The target, chemotaxis protein CheW from a Deltaproteobacteria bacterium: MASPWLRFKIGDSACAIPLHAVVEVTSAGTPRLIPLVPLRVGGILNVRGEPLPVVNGGVVLSDQPSDIHRHVIVLEHEHARIGILVGHVSRIERTMPSTPADDDAAMSCAHVRWVTDGDERLGLVDPEALFQRATELLTEQRPLMGEEPCQSVF

The starting antibody Fv: VH: QVQLEQSGAEVKKPGSSVKVSCKASGPTSTSYFISWVRQAPGQGLEWMGRIFPAFDYTNYAQKFQGRVTFTADKSTATSYMELRSLKSEDTAVYYCARIRKSYWTVRMEVWGLGTTVTVSS VL: DIVMTQSPLSLPVIPGEPASISCRSSQSLRVDDGNNGLDWYLQKPGQSPQLLIYLASNRASGVPDRFSGSGSGTDFTLTISRVEAEDVGVYYCLQGLFDTPPTFGGGTKLEIK

Modelled complex:
Amino acid sequence: MASPWLRFKIGDSACAIPLHAVVEVTSAGTPRLIPLVPLRVGGILNVRGEPLPVVNGGVVLSDQPSDIHRHVIVLEHEHARIGILVGHVSRIERTMPSTPADDDAAMSCAHVRWVTDGDERLGLVDPEALFQRATELLTEQRPLMGEEPCQSVF
Amino acid sequence: QVQLEQSGAEVKKPGSSVKVSCKASGPTSTSYFISWVRQAPGQGLEWMGRIFPAFDYTNYAQKFQGRVTFTADKSTATSYMELRSLKSEDTAVYYCARIRKSYWTVRMEVWGLGTTVTVSS
Amino acid sequence: DIVMTQSPLSLPVIPGEPASISCRSSQSLRVDDGNNGLDWYLQKPGQSPQLLIYLASNRASGVPDRFSGSGSGTDFTLTISRVEAEDVGVYYCLQGLFDTPPTFGGGTKLEIK
């Protein structure tokens, strides 16, 4: 079977992540503080009695934080779980078009590639790279001011 | 934990249809995949397909494609499996199971008690 | 579809003795993070199946530590270090890769001699 994609929003930006990487989608709550991590970057949610580290989807996937989160997309890698706070998870699509090249290489990076889908930009998420980046944001223990935007302009 | 309550046993004639329900109860009734698995008398387990009720997303095993339909009512946390054009070899216990998903993998963490469907003339 | 082959089909055991069940897949079950998408289920007489082992070697919640799983790729083993009377039933392996239809092994009936 071709791997389907989960469509979601970060602010006004449309994104998609391969469904095989998605452990769970649940409602977002109010995260608790992680020491040395600003709440605009991430926190801890209580999901059915279990702690879940979460990051702001806008921080990890776009050039600015999003303040409105309705859902958490839960990822898992090597037995560790992390949640991505997103605006709204909308639908599952059975296929995504093959993208021959990035339409916006300046906005793309290892964990998200921005392409054109009709009249709007679409962020195609790489789940392993996203997991790695989200983990770094929660464990680097430094002010995240000047954190590079998701761009490949180097 | 979560429990899955299935509808009662059914006796059906060949050519008819059956619709089995699976209601989730307990501390989480949020969206998960639900798998449908059947077991003919004295036989092993056979996967029929799955539904993700939150997004009405379904996968059907090729053997059942065109004969089975999964639906869900999110307001009652109930999933349904309808099998049409019944044959005697469809006599089986039909299970629903809640899927726990990991990276690239699924497992059937919680099972219903099963619904016996008997197809006889 | 990925074919799952279990052996033996029937396994009579004396209580207190070890037991071992084999499961082989027609394709590798290893996924990109190094895990293997292989589960073990037990169906006790008159009951629904229950999960014992997931990702080849992890015990599910509440499963006694006399149950262990091992193997990788295409060859997997369920081991019961000391069989108890309550362990009677049919054991199934399942490949649970998300992007392929899940498929069960044919089952192994564990019986007390």
């Amino acid at each position: 079977m071709a791997s389907p994609w989960l469509r979601f929003k970060i602010g006004d930006s449309a994104c998609a992540i391969p469904l095989h990487a998605v452990v769970e989608v649940t409602s977002a709550g109010t995260p608790r503080l992680i020491p040395l991590v600003p709440l605009r970057v991430g926190g801890i949610l209580n999901v059915r009695g279990e702690p879940l580290p979460v990051v702001n989807g806008g921080v990890v996937l776009s050039d600015q934080p999003s303040d409105i989160h309705r859902h958490v997309i839960v990822l898992e890698h090597e037995h560790a779980r992390i949640g991505i706070l997103v605006g709204h998870v909308s639908r599952i699509e059975r296929t995504m078009p093959s993208t021959p090249a990035d339409d916006d290489a300046a906005m793309s990076c290892a964990h998200v590639r921005w392409v054109t889908d009709g009249d709007e930009r679409l962020g195609l998420v790489d789940p392993e790279a996203l997991f790695q980046r989200a983990t770094e944001l929660l464990t680097e223990q430094r002010p995240l001011m000047g954190e590079e935007p998701c761009q490949s302009v180097f | 934990q979560v429990q899955l309550e299935q509808s009662g046993a059914e006796v059906k004639k060949p050519g008819s249809s059956v619709k089995v329900s699976c209601k989730a109860s307990g501390p989480t009734s949020t969206s998960y995949f639900i798998s449908w698995v059947r077991q003919a008398p004295g036989q092993g387990l056979e996967w029929m397909g799955r539904i993700f009720p939150a997004f009405d997303y379904t996968n059907y095993a090729q053997k059942f494609q065109g004969r089975v339909t999964f639906t869900a009512d999110k307001s009652t946390a109930t999933s349904y499996m309808e099998l049409r054009s019944l044959k005697s070899e469809d006599t089986a216990v039909y299970y629903c199971a809640r899927i726990r998903k990991s990276y690239w993998t699924v497992r059937m963490e919680v099972w219903g008690l099963g619904t016996t469907v008997t197809v006889s003339s | 579809d990925i074919v799952m082959t279990q052996s033996p089909l029937s396994l009579p055991v004396i209580p207190g003795e070890p037991a071992s069940i084999s499961c082989r897949s027609s394709q590798s079950l290893r996924v990109d993070d190094g895990n293997n998408g292989l589960d073990w289920y037990l169906q006790k007489p008159g009951q629904s199946p229950q999960l014992l082992i997931y990702l080849a070697s992890n015990r599910a919640s509440g499963v006694p530590d006399r149950f262990s799983g091992s193997g990788s790729g295409t060859d997997f083993t369920l081991t019961i270090s000391r069989v108890e009377a309550e362990d009677v039933g049919v054991y199934y392996c399942l490949q649970g890769l998300f992007d392929t239809p899940p498929t069960f092994g044919g089952g192994t009936k564990l019986e007390i001699k």

At the site, heavy CDR-H2 covers CheW's Val89–Arg94 stretch, heavy CDR-H3 meets the helical turn Leu19–Ala21, and light CDR-L3 reaches the N-terminus. Numbering runs sequentially along each chain. Antibody residues are marked heavy or light, and unmarked residues are CheW's. All structures and binding effects here are computed predictions, not measurements. The incumbent is the best design so far.

## Variant 1

Q: Light Asn58 grazes His79, and light Phe98 rests against Pro4, Leu19 and His20. What does light Asn58His/Phe98Met do?

A: The pair is predicted to destabilize the complex. Light His58 still only grazes His79, while light Met98 loses Pro4 and light Asp99 loses Ser3. A flexible methionine may fill the ring's space poorly, though neither mutation is tested alone.

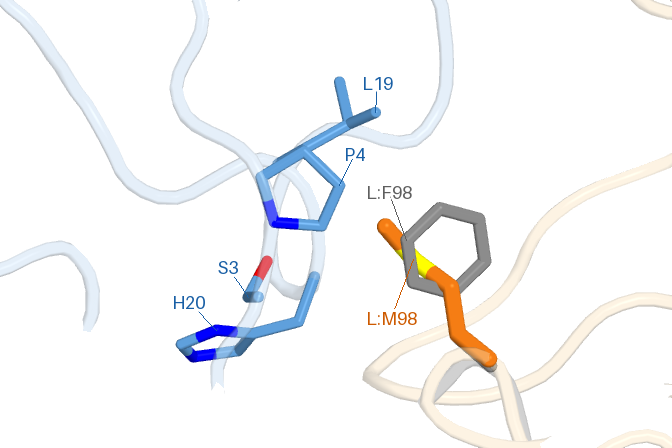
Light Phe98Met beside Ser3, Pro4, Leu19 and His20, with the old side chain gray, the new orange and the target blue. These views use one predicted model apiece and draw its polar contacts as dashes; only those that persist from model to model count as bonds in the text.

## Variant 2

Q: Heavy Thr30, in CDR-H1, brushes Arg48. How does heavy Thr30Leu fare?

A: Predicted affinity holds steady, so the incumbent stays. The leucine meets Val25, Thr26 and His71 and forms a backbone hydrogen bond with Val25. Losses elsewhere, including heavy Phe55's contact with Leu6, may cancel the gain.

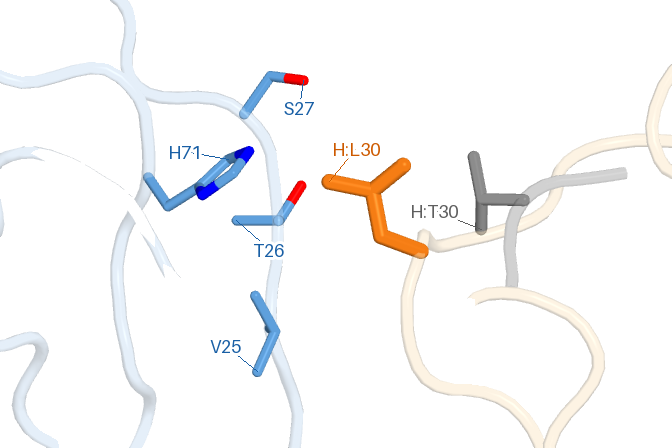
Heavy Thr30Leu near Val25, Thr26, Ser27 and His71, with the old binder overlaid on the new pose.

## Variant 3

Q: Light Asp99 hydrogen-bonds to Ser3 and pairs backbones with Met1. What follows from light Asp99His?

A: Predicted affinity falls sharply. The histidine loses both bonds and only skims Met1. A compact carboxylate probably secures the N-terminus better than a bulkier ring does.

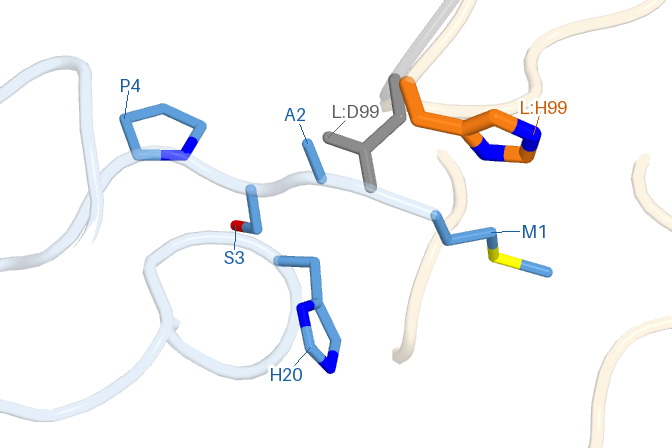
Light Asp99His with Met1, Ala2, Ser3, Pro4 and His20.

## Variant 4

Q: Light Asn35, in CDR-L1, has faint contact with His79. What about light Asn35His?

A: This is predicted to diminish binding. The new ring lies against His79 but adds no hydrogen bond, and the contacts do not explain the decline.

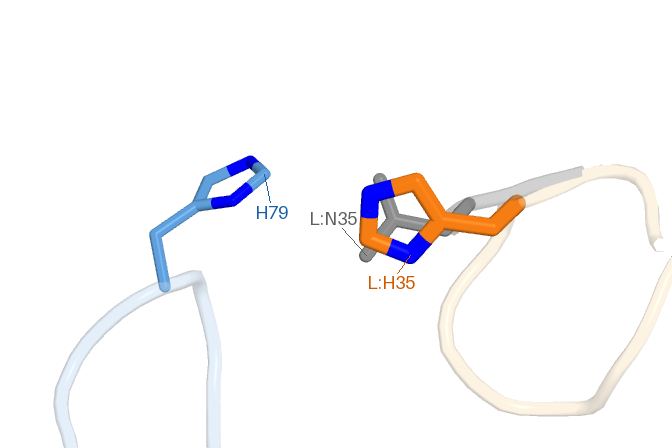
Light Asn35His beside His79.

## Variant 5

Q: Light Asn35 skims His79, as light Thr100 does Met1. What does light Asn35Arg/Thr100Gln bring?

A: Predicted affinity rises, making this the incumbent. Light Arg35 forms a salt bridge with Glu76 and hydrogen-bonds to the Glu78 backbone, as light Asp33 now does too. Light Gln100 has no lasting contact. A long cation suits this acidic patch and is the likelier contributor, but its effect is not isolated.

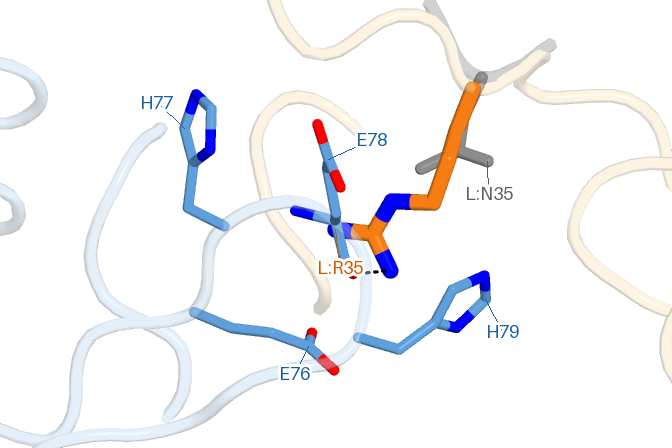
Light Asn35Arg with Glu76, His77, Glu78 and His79.

## Variant 6

Q: Light Phe98 now lies against Leu19 and His20. What does adding a hydroxyl, light Phe98Tyr, do?

A: It is predicted to destabilize the complex severely. The tyrosine also reaches Ser3 and Pro4, but heavy Phe55 loses Leu6 and heavy Lys101 loses its packing against His20. The hydroxyl may crowd the site or be buried without a partner.

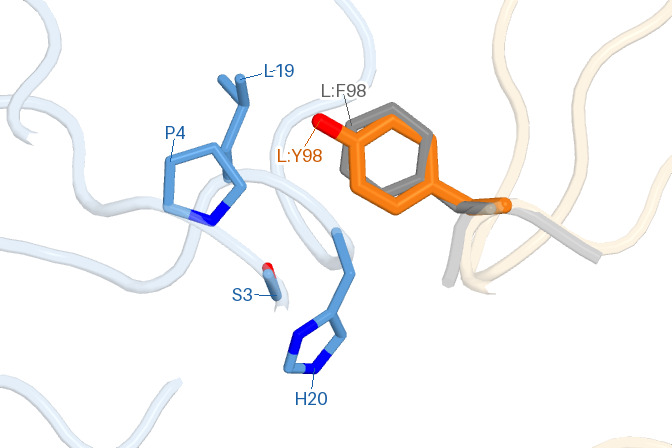
Light Phe98Tyr among Ser3, Pro4, Leu19 and His20.

## Variant 7

Q: Heavy Tyr32 hydrogen-bonds to Arg48, heavy Ser102 does so to Glu76, and heavy Ala54 has no regular partner. How does heavy Tyr32His/Ala54Gln/Ser102Gly compare?

A: The trio is predicted to boost binding and becomes the incumbent. Both hydrogen bonds disappear, heavy Gln54 brushes Val25, and heavy Gly102 lightly touches His20, Val23 and Glu76. Glycine might let CDR-H3 settle more comfortably, but the contacts offer no clear explanation and no single mutation can take credit.

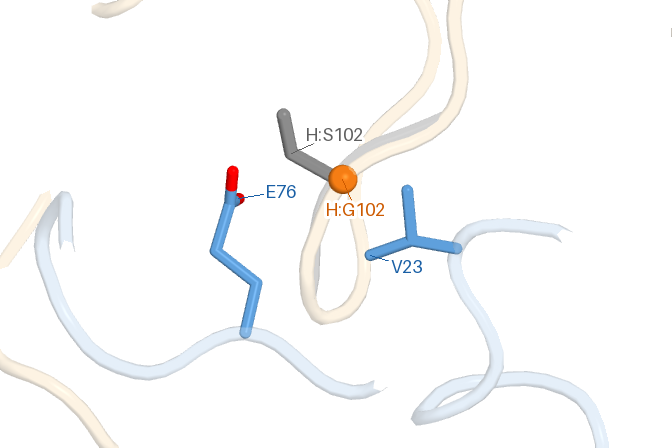
Heavy Ser102Gly near Val23 and Glu76.

## Variant 8

Q: Heavy Arg100, in CDR-H3, sits near the similarly charged Arg81. What results from the charge reversal heavy Arg100Glu?

A: Predicted affinity falls steeply, and the model finds no reliable bound arrangement. The nearby charge pair does not account for this. The arginine may support the loop's shape or complement a surface that also carries Glu24 and Glu76.

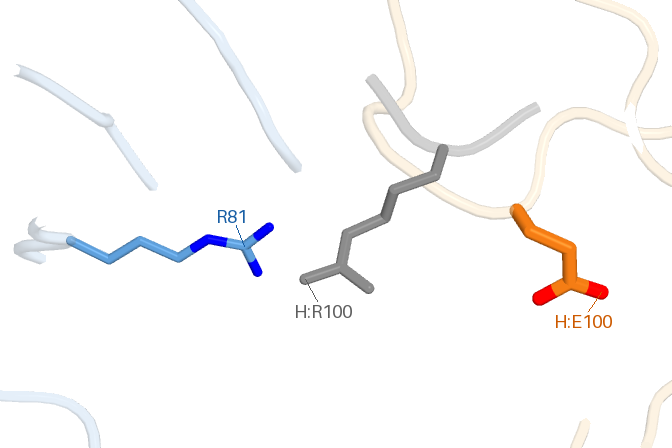
Heavy Arg100Glu beside Arg81.

## Variant 9

Q: Heavy Tyr57 contacts Pro4, Ile92 and Arg94, heavy Tyr103 meets Ala21 and hydrogen-bonds to Glu128, and heavy Trp104 bonds to His20. What does heavy Tyr57Val/Tyr103Glu/Trp104Leu do?

A: It is predicted to diminish binding greatly, leaving the docking uncertain. Lost aromatic surface and a new acid near Glu128 are plausible causes, but they cannot be separated.

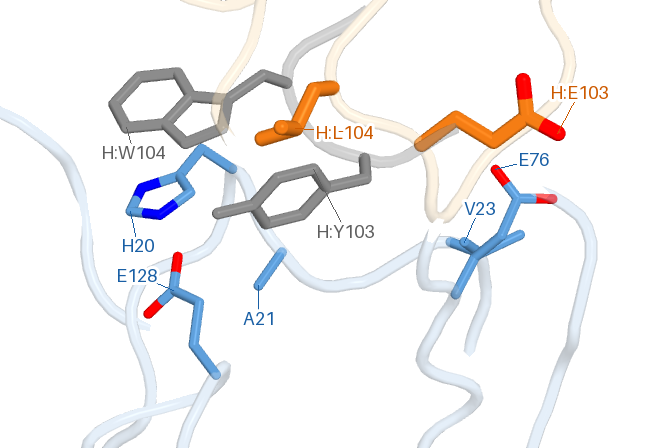
Heavy Trp104Leu/Tyr103Glu overlaid on the earlier design's pose, with His20, Ala21, Val23, Glu76 and Glu128.

## Variant 10

Q: Heavy Trp104 lies against His20 and pairs backbones with it, while light Asp33 touches His77 and bonds to the Glu78 backbone. What comes of heavy Trp104Gly/light Asp33Asn?

A: Predicted affinity falls. Both new residues keep only faint contact, and heavy Tyr103 shifts from Ala21 and Glu128 toward Glu76 and His77. Glycine may leave the loop too loose at His20, although the light mutation could also be responsible.

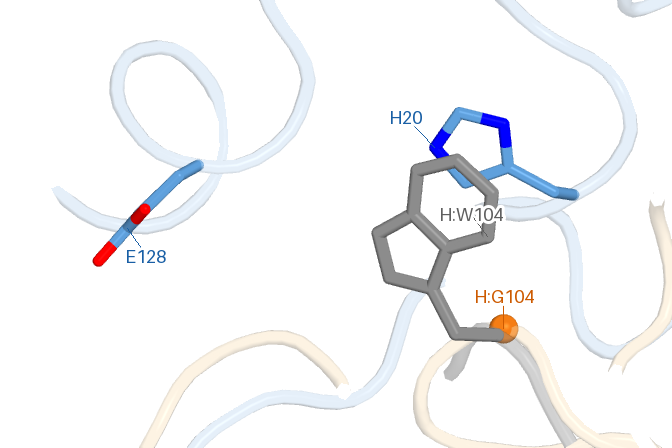
Heavy Trp104Gly with His20 and Glu128.

## Variant 11

Q: Heavy Asn59 grazes Arg94, and heavy Lys101 hydrogen-bonds to the backbones of Leu19, His20 and Val22. How does heavy Asn59Tyr/Lys101Leu fare?

A: The pair is predicted to destabilize the complex greatly. The antibody docks differently, with heavy Leu101 against Asn46, Gly49 and Pro51 and heavy Tyr59 lacking a consistent partner. Losing the lysine's amino group may release the original pose, but both mutations remain suspects.

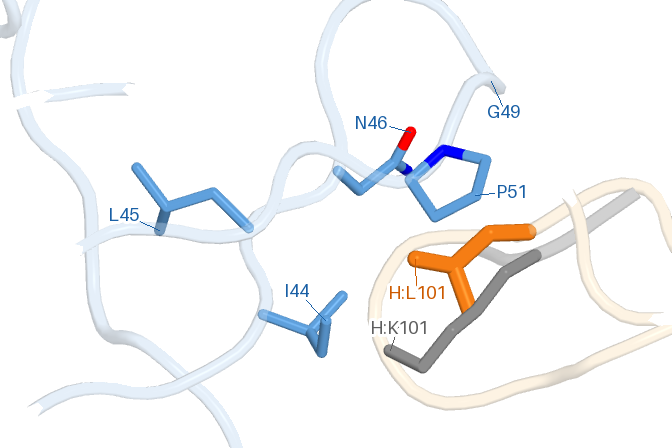
Heavy Lys101Leu near Ile44, Leu45, Asn46, Gly49 and Pro51, with the old binder overlaid on the new pose.

## Variant 12

Q: Heavy Trp104 holds His20 through packing and hydrogen bonds. What does heavy Trp104Lys do alone?

A: This mutation is predicted to stabilize the complex and is carried forward. The lysine retains the backbone bond and packing with His20, and light Asp99 gains a hydrogen bond to that histidine. A long, slender side chain may preserve contact while making room for the aspartate, and its charge may suit nearby Glu128.

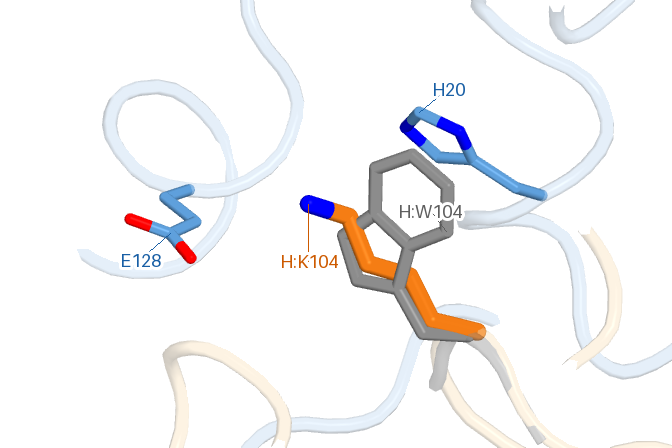
Heavy Trp104Lys with His20 and Glu128.

## Variant 13

Q: Heavy Phe55 covers Leu6 and Val89–Ile92, heavy Tyr57 touches Pro4, Leu19, Ile92 and Arg94, and light Asp99 bonds to Met1 and His20. What follows from heavy Phe55Leu/Tyr57Glu/light Asp99Thr?

A: Predicted affinity falls a long way. Heavy Glu57 gains a salt bridge with Arg94 but loses Pro4 and Leu19, heavy Leu55 loses Leu6 and Ser90, and light Thr99 drops the hydrogen bonds. The bridge apparently cannot repay these combined losses.

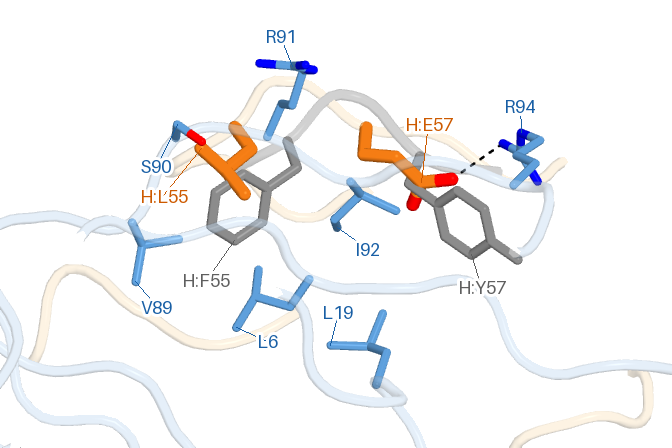
Heavy Phe55Leu/Tyr57Glu with Leu6, Leu19, Val89, Ser90, Arg91, Ile92 and Arg94.

## Variant 14

Q: Heavy Lys101 still bonds to the Leu19, His20 and Val22 backbones. What is the effect of heavy Lys101Ile?

A: It is predicted to diminish binding drastically. Isoleucine stays against His20 and Val22 but makes none of those bonds. Together with variant 11, this suggests that the turn's backbone carbonyls need a charged hydrogen-bond donor, which a hydrocarbon cannot supply.

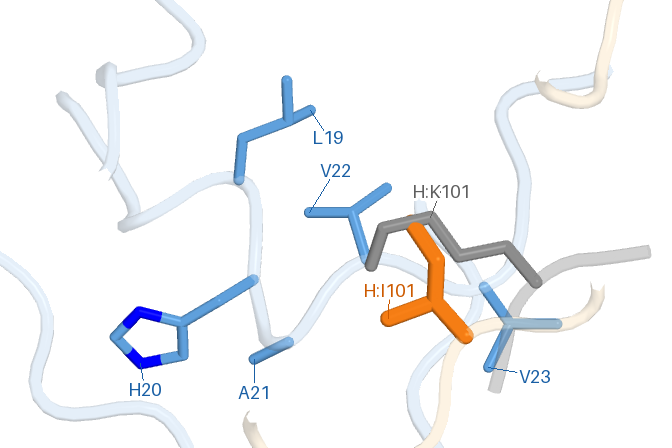
Heavy Lys101Ile with Leu19, His20, Ala21, Val22 and Val23.

## Variant 15

Q: Heavy Ser29, in CDR-H1, makes no persistent target contact. What does heavy Ser29Ala do?

A: Predicted affinity is essentially unchanged, and the incumbent stands. The alanine also stays clear of CheW, which probably explains the tolerance.

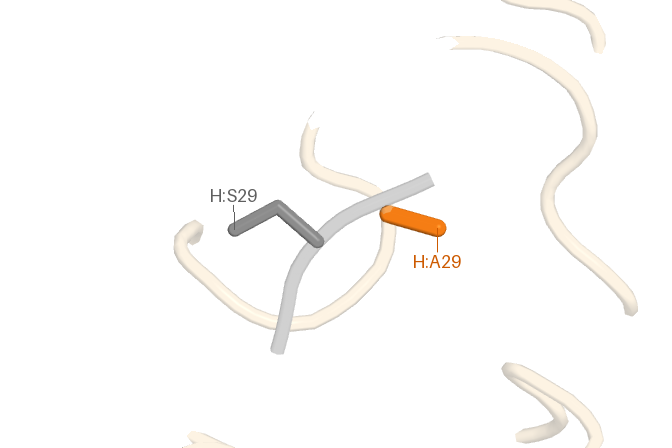
Heavy Ser29Ala, with no target residue close enough to draw.

## The final design

The best overall is variant 12: VH: QVQLEQSGAEVKKPGSSVKVSCKASGPTSTSHFISWVRQAPGQGLEWMGRIFPQFDYTNYAQKFQGRVTFTADKSTATSYMELRSLKSEDTAVYYCARIRKGYKTVRMEVWGLGTTVTVSS VL: DIVMTQSPLSLPVIPGEPASISCRSSQSLRVDDGRNGLDWYLQKPGQSPQLLIYLASNRASGVPDRFSGSGSGTDFTLTISRVEAEDVGVYYCLQGLFDQPPTFGGGTKLEIK

It carries heavy Tyr32His/Ala54Gln/Ser102Gly/Trp104Lys and light Asn35Arg/Thr100Gln. Its interface is confidently modelled, and its predicted binding is far stronger than at the start.

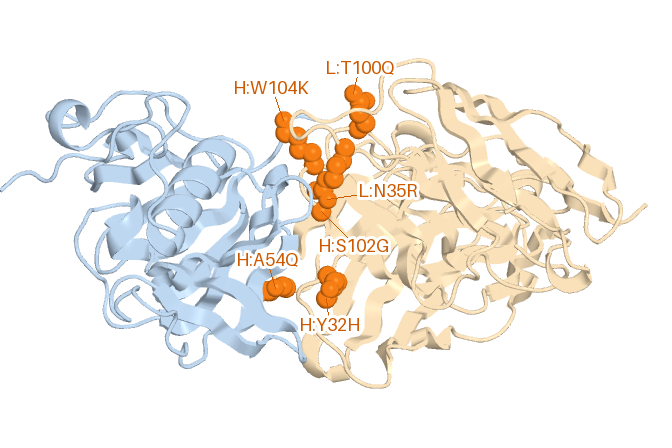
The final complex, with the target pale blue, the binder pale orange and side chains changed from the start as orange spheres.

## What CheW wants from a binder

Around His20, the predictions favor lysine at heavy 101 to bond the target's backbone, lysine over tryptophan at heavy 104, phenylalanine at light 98 against Leu19, and aspartate at light 99 to link Met1 and His20. They also favor keeping heavy Arg100. Grouped mutations suggest, less firmly, aromatic rings at heavy 55 and 57 over the patch around Ile92, and arginine at light 35 facing Glu76 and Glu78.

The predictions argue against hydrophobic replacements for heavy Lys101, an acid at heavy 100, tyrosine at light 98, and histidine at light 35 or 99. Extra contacts alone do not ensure better predicted binding, especially when they cost the hydrogen bonds around His20.